# Shaping a nanobody's interface with ferredoxin

The target is ferredoxin: MTYIITSACVDVADGACVDVCPVDCIYSKKGDHQLFINPEECIDCAACEPVCPVNAIFAEDQTPEKDKPYIKRNYDYDYKSSTPGNNTGITPKH

The starting binder is a nanobody, numbered sequentially along its chain: QVQLQESGGGLVQAGGSLRLSCAASGSIYRILFEGWYRQAPGKEREFVAGIDSRGSLFYADSVKGRFTISRDNAKNTVYLQMNSLKPEDTAVYYCAVVGVLPHYHPPYYYYAYKYWGQGTQVTVSS

Folding the sequences together gives this model.
């Protein structure tokens, strides 16, 4: 089981979750519209959920119905071509 | 601000045990995760063990069954009991705390923080 970054992250990509992840399993690359949690590396510690300023992060089994498609997006993301970090290039909104 | 003080490191022969302590002081509020990390010379820092705000325990595969993390809330201290030590466990061990800080006025609710200790050397001789 993992945590899922959902639609509220799209074009926000604040990155507080990256700063707190104890295993550095939150990925992105230039041009991405959101951040992604690598389910192979996630230890299910929940530290990222409360720090998201737009409340985009949920446990997989607690993901809102409207954001269920983001579960698949999080699993299907190509982590091999990406790196840990907030690398999207999106300027955080104030 | 949070200050972390590690202790308990030292030299031990393979098969031995050590207990590391991480005492936290300062403005401690809403700790989300407390963990131990280690860094051997020439290698990147790696996760060893942690405890989250729910009390769930986490271990790297390389230490499962040998290391035990625990917390004494009255002392704001996290412990790492290291048994069956191997030479490959030799590293500087760091504790870290992640959490959120309160603020005074809306709409500013909190800020995420991560603080590291200074590290304690563990050396396991063969």
């Amino acid at each position: 089981m993992t945590y899922i970054i959902t639609s509220a992250c799209v074009d926000v990509a604040d990155g507080a979750c990256v700063d707190v992840c104890p295993v550095d399993c939150i990925y992105s690359k230039k041009g991405d519209h959101q951040l992604f949690i690598n389910p192979e590396e996630c230890i299910d510690c929940a530290a990222c959920e409360p720090v998201c300023p737009v409340n985009a992060i949920f446990a997989e089994d607690q993901t809102p119905e409207k954001d269920k498609p983001y579960i698949k997006r999080n699993y299907d993301y190509d982590y091999k071509s990406s790196t840990p970090g907030n690398n999207t290039g999106i300027t955080p909104k104030h | 601000q949070v200050q972390l003080q590690e202790s308990g490191g030292g030299l031990v022969q393979a098969g031995g045990s050590l207990r590391l302590s991480c005492a936290a002081s300062g403005s401690i509020y809403r700790i989300l995760f407390e963990g131990w990390y280690r860094q051997a010379p020439g290698k990147e820092r790696e996760f060893v063990a942690g405890i989250d705000s729910r009390g769930s325990l986490f271990y790297a595969d390389s230490v499962k069954g040998r290391f035990t993390i625990s917390r004494d809330n009255a002392k704001n201290t996290v412990y790492l009991q290291m048994n069956s030590l191997k030479p490959e466990d030799t590293a500087v061990y760091y504790c870290a705390v992640v959490g959120v800080l309160p603020h005074y006025h809306p709409p500013y609710y909190y800020y995420a923080y991560k603080y590291w200790g200074q590290g304690t050397q563990v050396t396991v001789s063969s």

Every structure and effect described here comes from computational prediction, not from measurement.

## The CDR3 and CDR2 loops

Q: What does isoleucine in place of both Val98 and Val100, in the binder's CDR3, do?

A: The pair is predicted to stabilize the complex and becomes the parent, the design that new rounds build on. Ile98 keeps valine's contact with target Val20 and also reaches Pro22, while Ile100 only grazes target Val51. Binder Tyr109 also meets target His94. The longer reach at 98 may help, but neither replacement is tested alone.

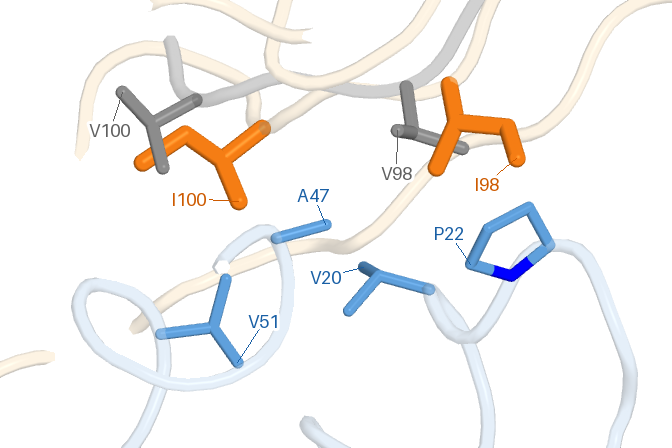
Isoleucines at 98 and 100 near target Val20, Pro22 and Val51, with old side chains gray, new ones orange and target residues blue. The close-ups each come from a single predicted structure, whose polar contacts are dashed; the text follows the consensus of the predictions, so the two can differ.

Q: What about histidine in place of Phe58, in CDR2?

A: Stabilization is predicted, making this the new parent. Phenylalanine lies against target Ile43, Asp44 and Cys45. Histidine gives up Asp44 but adds a hydrogen bond to the Ile43 backbone, which phenylalanine's ring cannot make and which probably explains the gain.

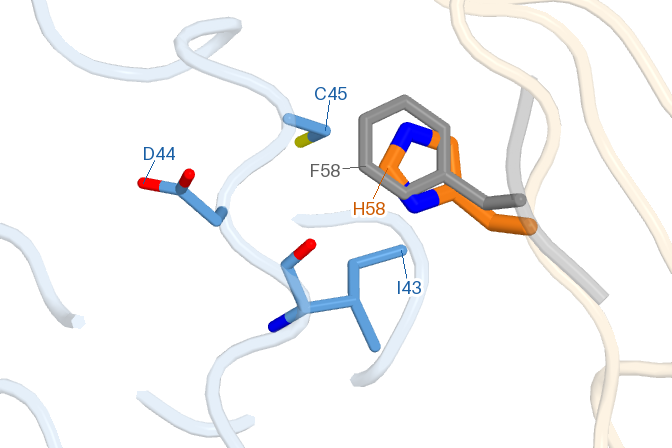
Histidine at 58 beside target Ile43, Asp44 and Cys45.

Q: How does the binder fare with phenylalanine in place of Asp52, lysine in place of Arg54 and tyrosine in place of Lys114?

A: These are predicted to destabilize the complex greatly. In the parent, Asp52 rests on target Cys45, Arg54 hydrogen-bonds to the Asp44 backbone, and Lys114 brushes Asp19 and Cys21. The variant cannot be placed reliably, so there are no new contacts to explain the loss.

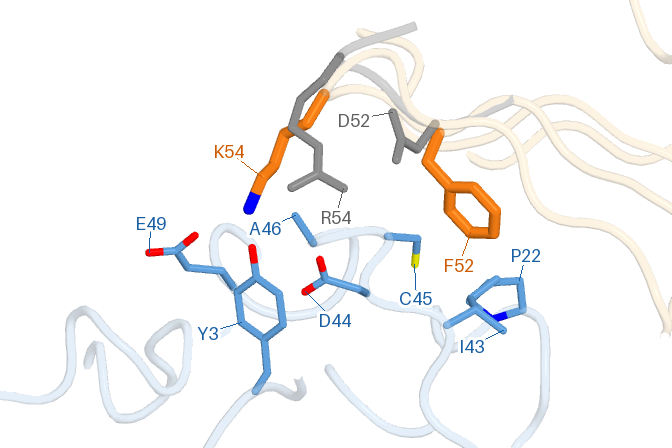
Phenylalanine at 52 and lysine at 54, overlaid on the parent's pose near target Ile43, Asp44 and Cys45.

Q: And isoleucine in place of Arg54, with methionine in place of Ile100?

A: Predicted stability is about the same, so the parent stays. Position 54 loses its hydrogen bond to target Asp44, while Met100 touches Pro50 as well as Val51. The changes may offset each other, or both may matter little.

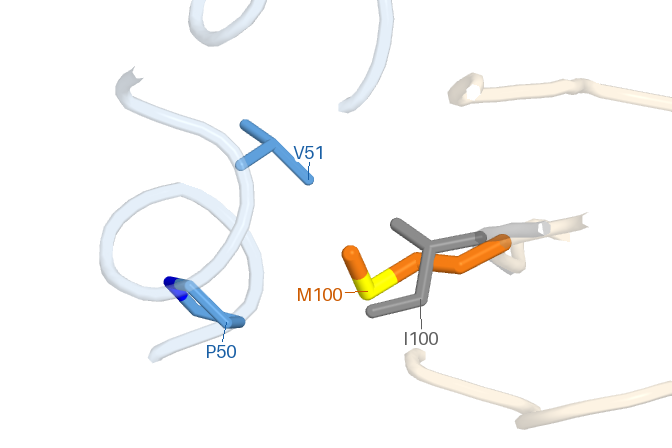
Methionine at 100 beside target Pro50 and Val51.

Q: What follows from threonine in place of Leu57, tyrosine in place of His103 and aspartate in place of His105?

A: The complex is predicted to be essentially unaffected, and none is kept. These positions make no lasting target contact before or after, which probably explains their tolerance.

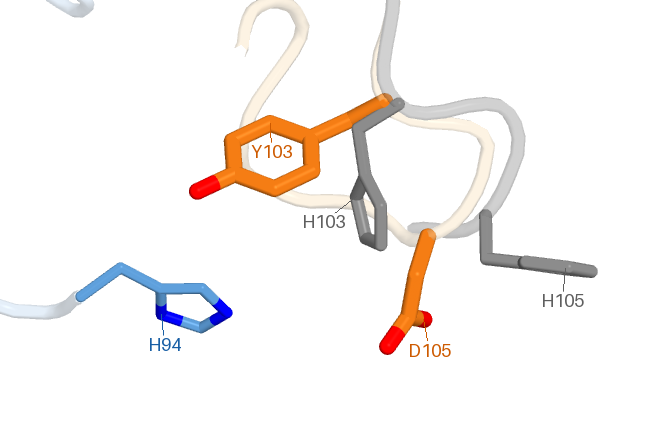
Tyrosine at 103 and aspartate at 105, with target His94.

## Around target Pro22 and Cys45

Q: What happens with tyrosine in place of Ile98 and arginine in place of Tyr110?

A: The prediction is a destabilized complex. Tyr98 still meets target Val20 and Pro22. Arg110, at a previously unengaged position, touches target Val51 and hydrogen-bonds to Asn55 and the backbones of Pro50 and Cys52. The contacts do not explain the loss, and extra hydrogen bonds evidently guarantee nothing.

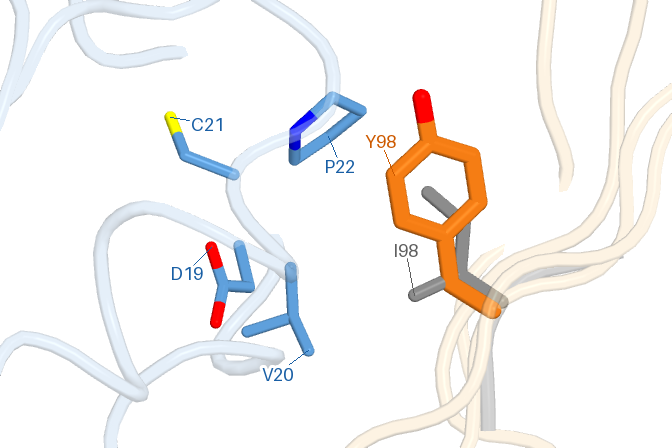
Tyrosine at 98 near target Val20 and Pro22.

Q: What does leucine in place of Asp52 do?

A: It is predicted to destabilize the complex. Leucine adds target Ile43 to the Cys45 contact, but the binder shifts. Its Arg54 gains a salt bridge to target Asp44, while its Leu32, Phe33 and Phe47 lose Pro50, Cys45 and Ile43, respectively. A nonpolar group here seems to displace useful neighbours.

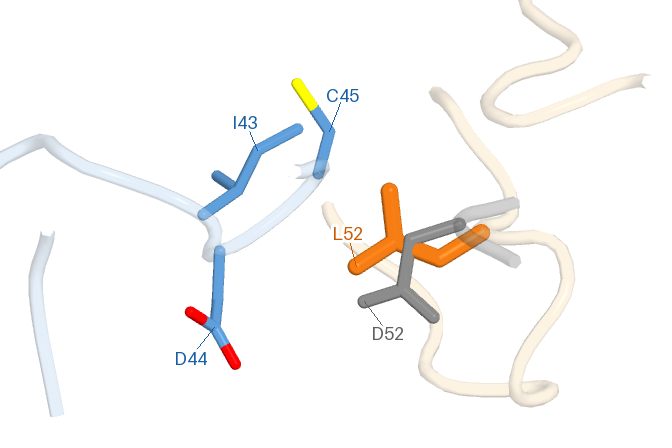
Leucine at 52 near target Ile43, Asp44 and Cys45, with the parent overlaid.

Q: How about isoleucine in place of Phe33, in CDR1, with methionine in place of Ile98?

A: Destabilization is predicted. Ile33 keeps target Pro22 and Cys45 but misses Ile43, and Met98 retains Val20 and Pro22. Losing the broad ring may cost more than is recovered by new contacts from binder Phe47 and Tyr108, though methionine could also contribute.

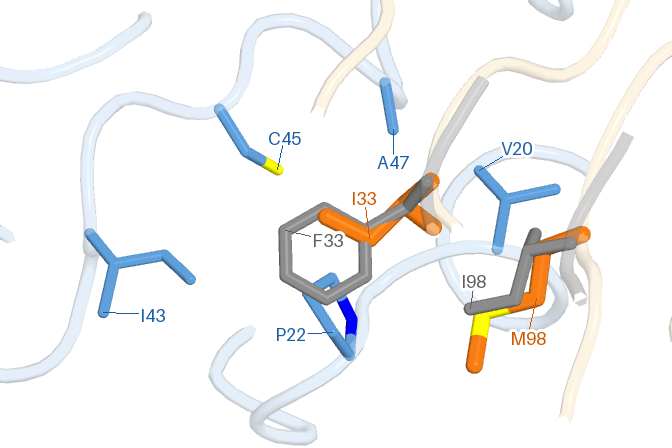
Isoleucine at 33 and methionine at 98 near target Val20, Pro22, Ile43 and Cys45.

Q: And tryptophan in place of Phe33, with proline in place of Ile100?

A: This pair is predicted to destabilize the complex. Trp33 keeps all of phenylalanine's partners, but Pro100 leaves target Val51, and binder Leu32 loses target Ala47. Binder Tyr110 and Tyr111 gain contacts, yet ring bulk or proline's backbone constraint may outweigh them.

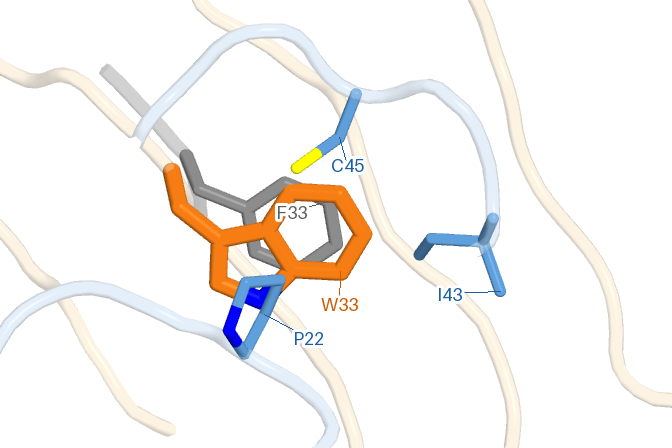
Tryptophan at 33 beside target Pro22, Ile43 and Cys45.

Q: What comes of tyrosine in place of Arg54, with methionine in place of Ile100?

A: Little change in stability is predicted, and the parent stands. Tyr54 trades the bond to target Asp44 for contact with Ala46, and Met100 again spans Pro50 and Val51.

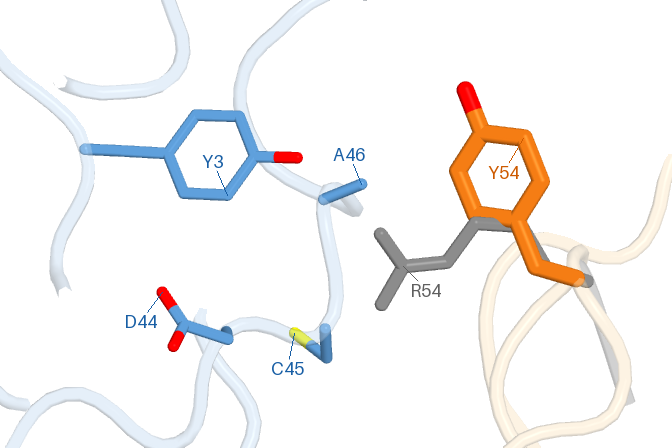
Tyrosine at 54 near target Asp44 and Ala46.

Q: What does glycine in place of Ile98 do?

A: The modelled complex is destabilized. Without a side chain, position 98 loses target Pro22 and hardly reaches Val20. Binder Tyr108 and Ala112 gain contacts elsewhere, but these apparently cannot replace that nonpolar packing.

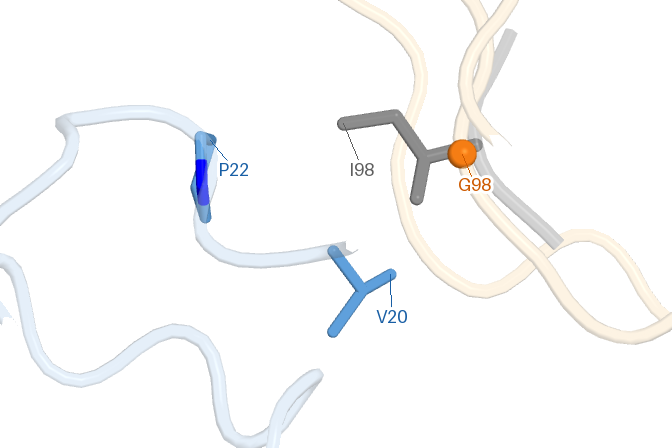
Glycine at 98 near target Val20 and Pro22.

Q: What about phenylalanine in place of Leu32 and arginine in place of Asp52?

A: Severe destabilization is predicted. In the parent, Leu32 lies against target Ala47 and Pro50, and Asp52 against Cys45. Both replacements are bulkier and may crowd this surface, but no dependable pose emerges to check that.

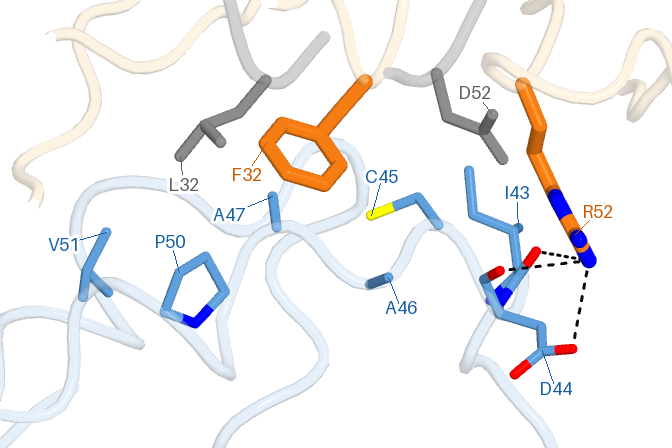
Phenylalanine at 32 and arginine at 52 near target Cys45, Ala47 and Pro50.

## CDR3 near target Val51 and Pro53

Q: How does the binder fare with tyrosine in place of His103 and proline in place of Tyr108?

A: Together they are predicted to stabilize the complex, giving a new parent. Position 103 remains unengaged. Pro108 skims target Pro53, and binder Tyr109 now packs against it. Proline may steady the loop, although its effect is not isolated.

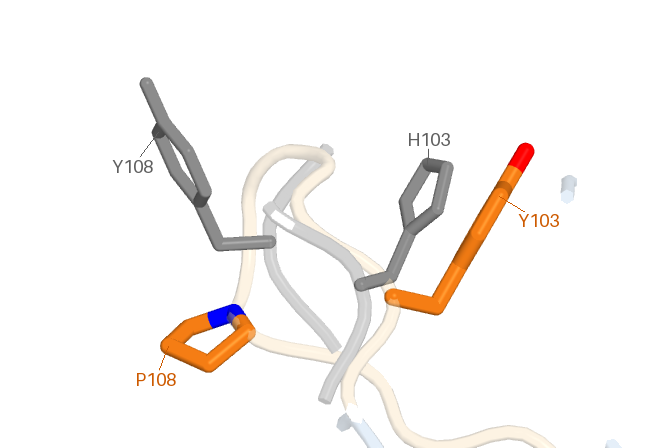
Tyrosine at 103 and proline at 108, with no target residue close enough to draw.

Q: And phenylalanine in place of Asp52, valine in place of Pro107 and tryptophan in place of Tyr109?

A: These are predicted to destabilize the complex sharply, and no trustworthy pose is found. In the parent, Pro107 is unengaged, Tyr109 meets target Pro53 and His94, and Asp52 meets Cys45. Earlier rounds make position 52 a suspect, without clearing the others.

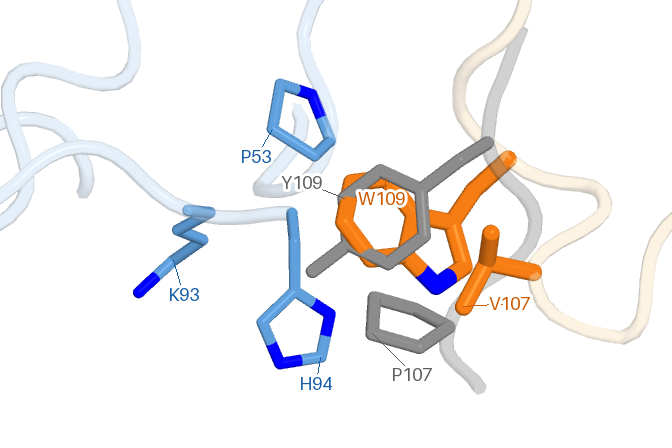
Valine at 107 and tryptophan at 109 near target Pro53, Lys93 and His94.

Q: What follows from tyrosine in place of Arg54 and glycine in place of Ala112?

A: Predicted stability holds about level, and neither is kept. Tyr54 again exchanges target Asp44 for Ala46, and position 112 has only faint contact either way. Binder Lys114 gains a salt bridge to target Asp24 and a hydrogen bond to the Cys21 backbone, without net benefit.

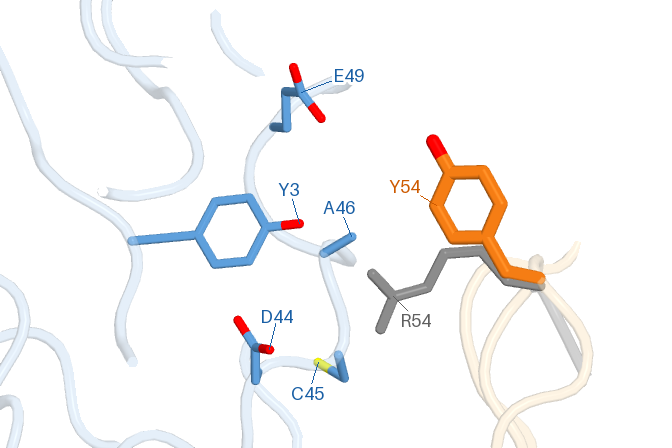
Tyrosine at 54 beside target Asp44, Cys45 and Ala46.

Q: What happens with histidine in place of Leu101, serine in place of Pro107 and valine in place of Tyr110?

A: The trio is predicted to stabilize the complex and becomes the parent. Positions 101 and 107 stay unengaged. Where Tyr110 grazed target Pro50, Val110 settles against Val51, and binder Pro108 now sits firmly on target Pro53. Closer nonpolar packing is a plausible cause, but the credit belongs to the set.

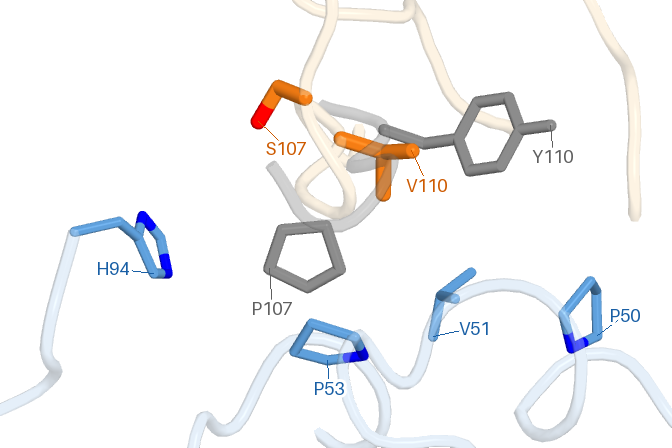
Serine at 107 and valine at 110 near target Pro50, Val51 and Pro53.

## Across the three loops

Q: What does valine in place of Asp52 do?

A: It is predicted to destabilize the complex greatly. Like leucine, it touches target Ile43 and Cys45 and shifts the binder. Binder Leu32, Phe33 and Phe47 lose target Val20, Cys45 and Ile43, respectively, while Arg54 and Lys114 gain contacts. Valine is small, so bulk alone seems not to explain this position's sensitivity.

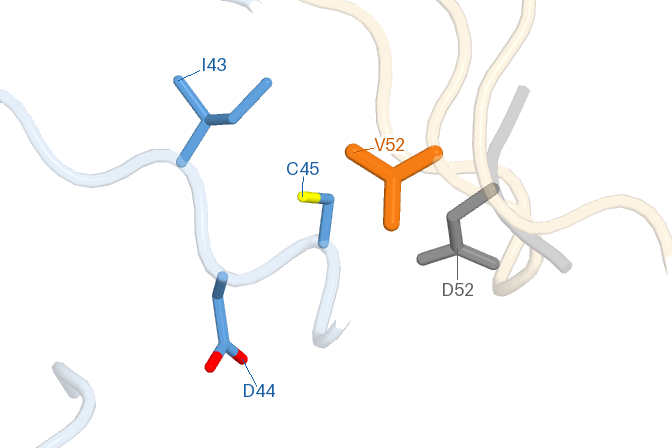
Valine at 52 near target Ile43, Asp44 and Cys45.

Q: How about threonine in place of Arg30, in CDR1?

A: No appreciable change is predicted, so the parent remains. Threonine loses only a glancing contact with target Pro50, which appears dispensable.

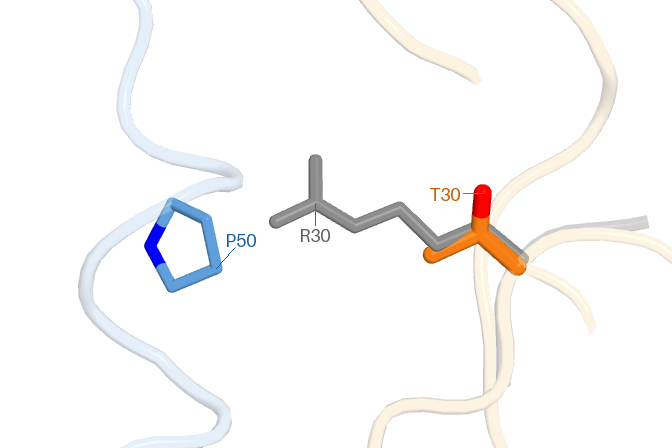
Threonine at 30, with target Pro50.

Q: And glutamate in place of Ile98, with serine in place of Pro108?

A: Strong destabilization is predicted. Glu98 keeps target Val20 but loses Pro22, and Ser108 leaves Pro53. Binder Ile100 gains target Pro50, but Leu32 loses Val20 and Tyr37 loses its hydrogen bond to the Pro22 backbone. A charge on this nonpolar patch is probably costly, though removing proline may contribute.

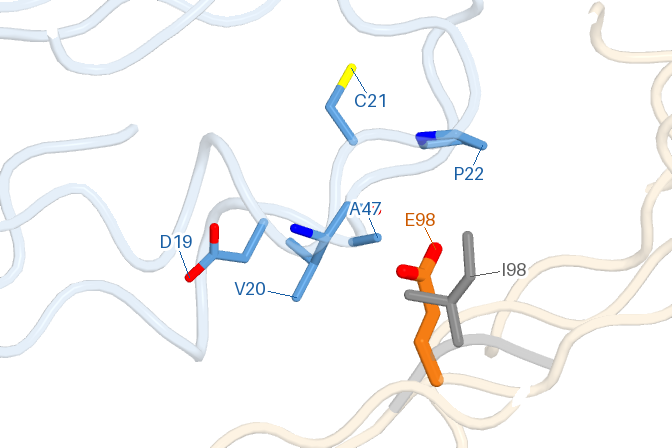
Glutamate at 98 near target Asp19, Val20 and Pro22.

## What ferredoxin wants from a binder

The best design carries His58, Ile98, Ile100, His101, Tyr103, Ser107, Pro108 and Val110. Its modelled interface is confident, and its complex is predicted to be far more stable than the starting one.

Its sequence is: QVQLQESGGGLVQAGGSLRLSCAASGSIYRILFEGWYRQAPGKEREFVAGIDSRGSLHYADSVKGRFTISRDNAKNTVYLQMNSLKPEDTAVYYCAVIGIHPYYHPSPYVYAYKYWGQGTQVTVSS

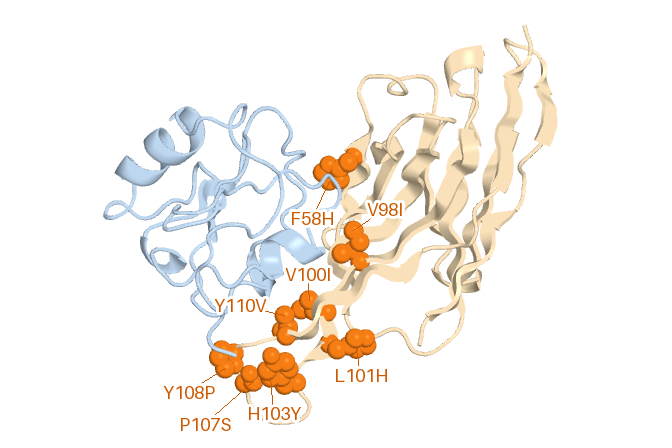
The whole complex, with the target pale blue, the binder pale orange and side chains that differ from the start as orange spheres.

The predictions favor nonpolar cover for target Val20, Pro22, Ile43 and Cys45, supplied by binder Leu32, Phe33, Phe47 and a medium-sized side chain such as Ile98. Binder Tyr37 and His58 add hydrogen bonds to the target backbone at Pro22 and Ile43. In CDR3, the favored arrangement sets Ile100 and Val110 against target Val51, and Pro108 and Tyr109 against Pro53, although these were never tested singly.

The predictions also favor keeping the small, acidic Asp52, since every variant lacking it fares worse. They argue against glycine at 98 and, less directly, against a charge there or replacing Phe33. Positions 30 and 54 appear more forgiving, and added polar bonds offer no predicted benefit when they come at the expense of the central packing.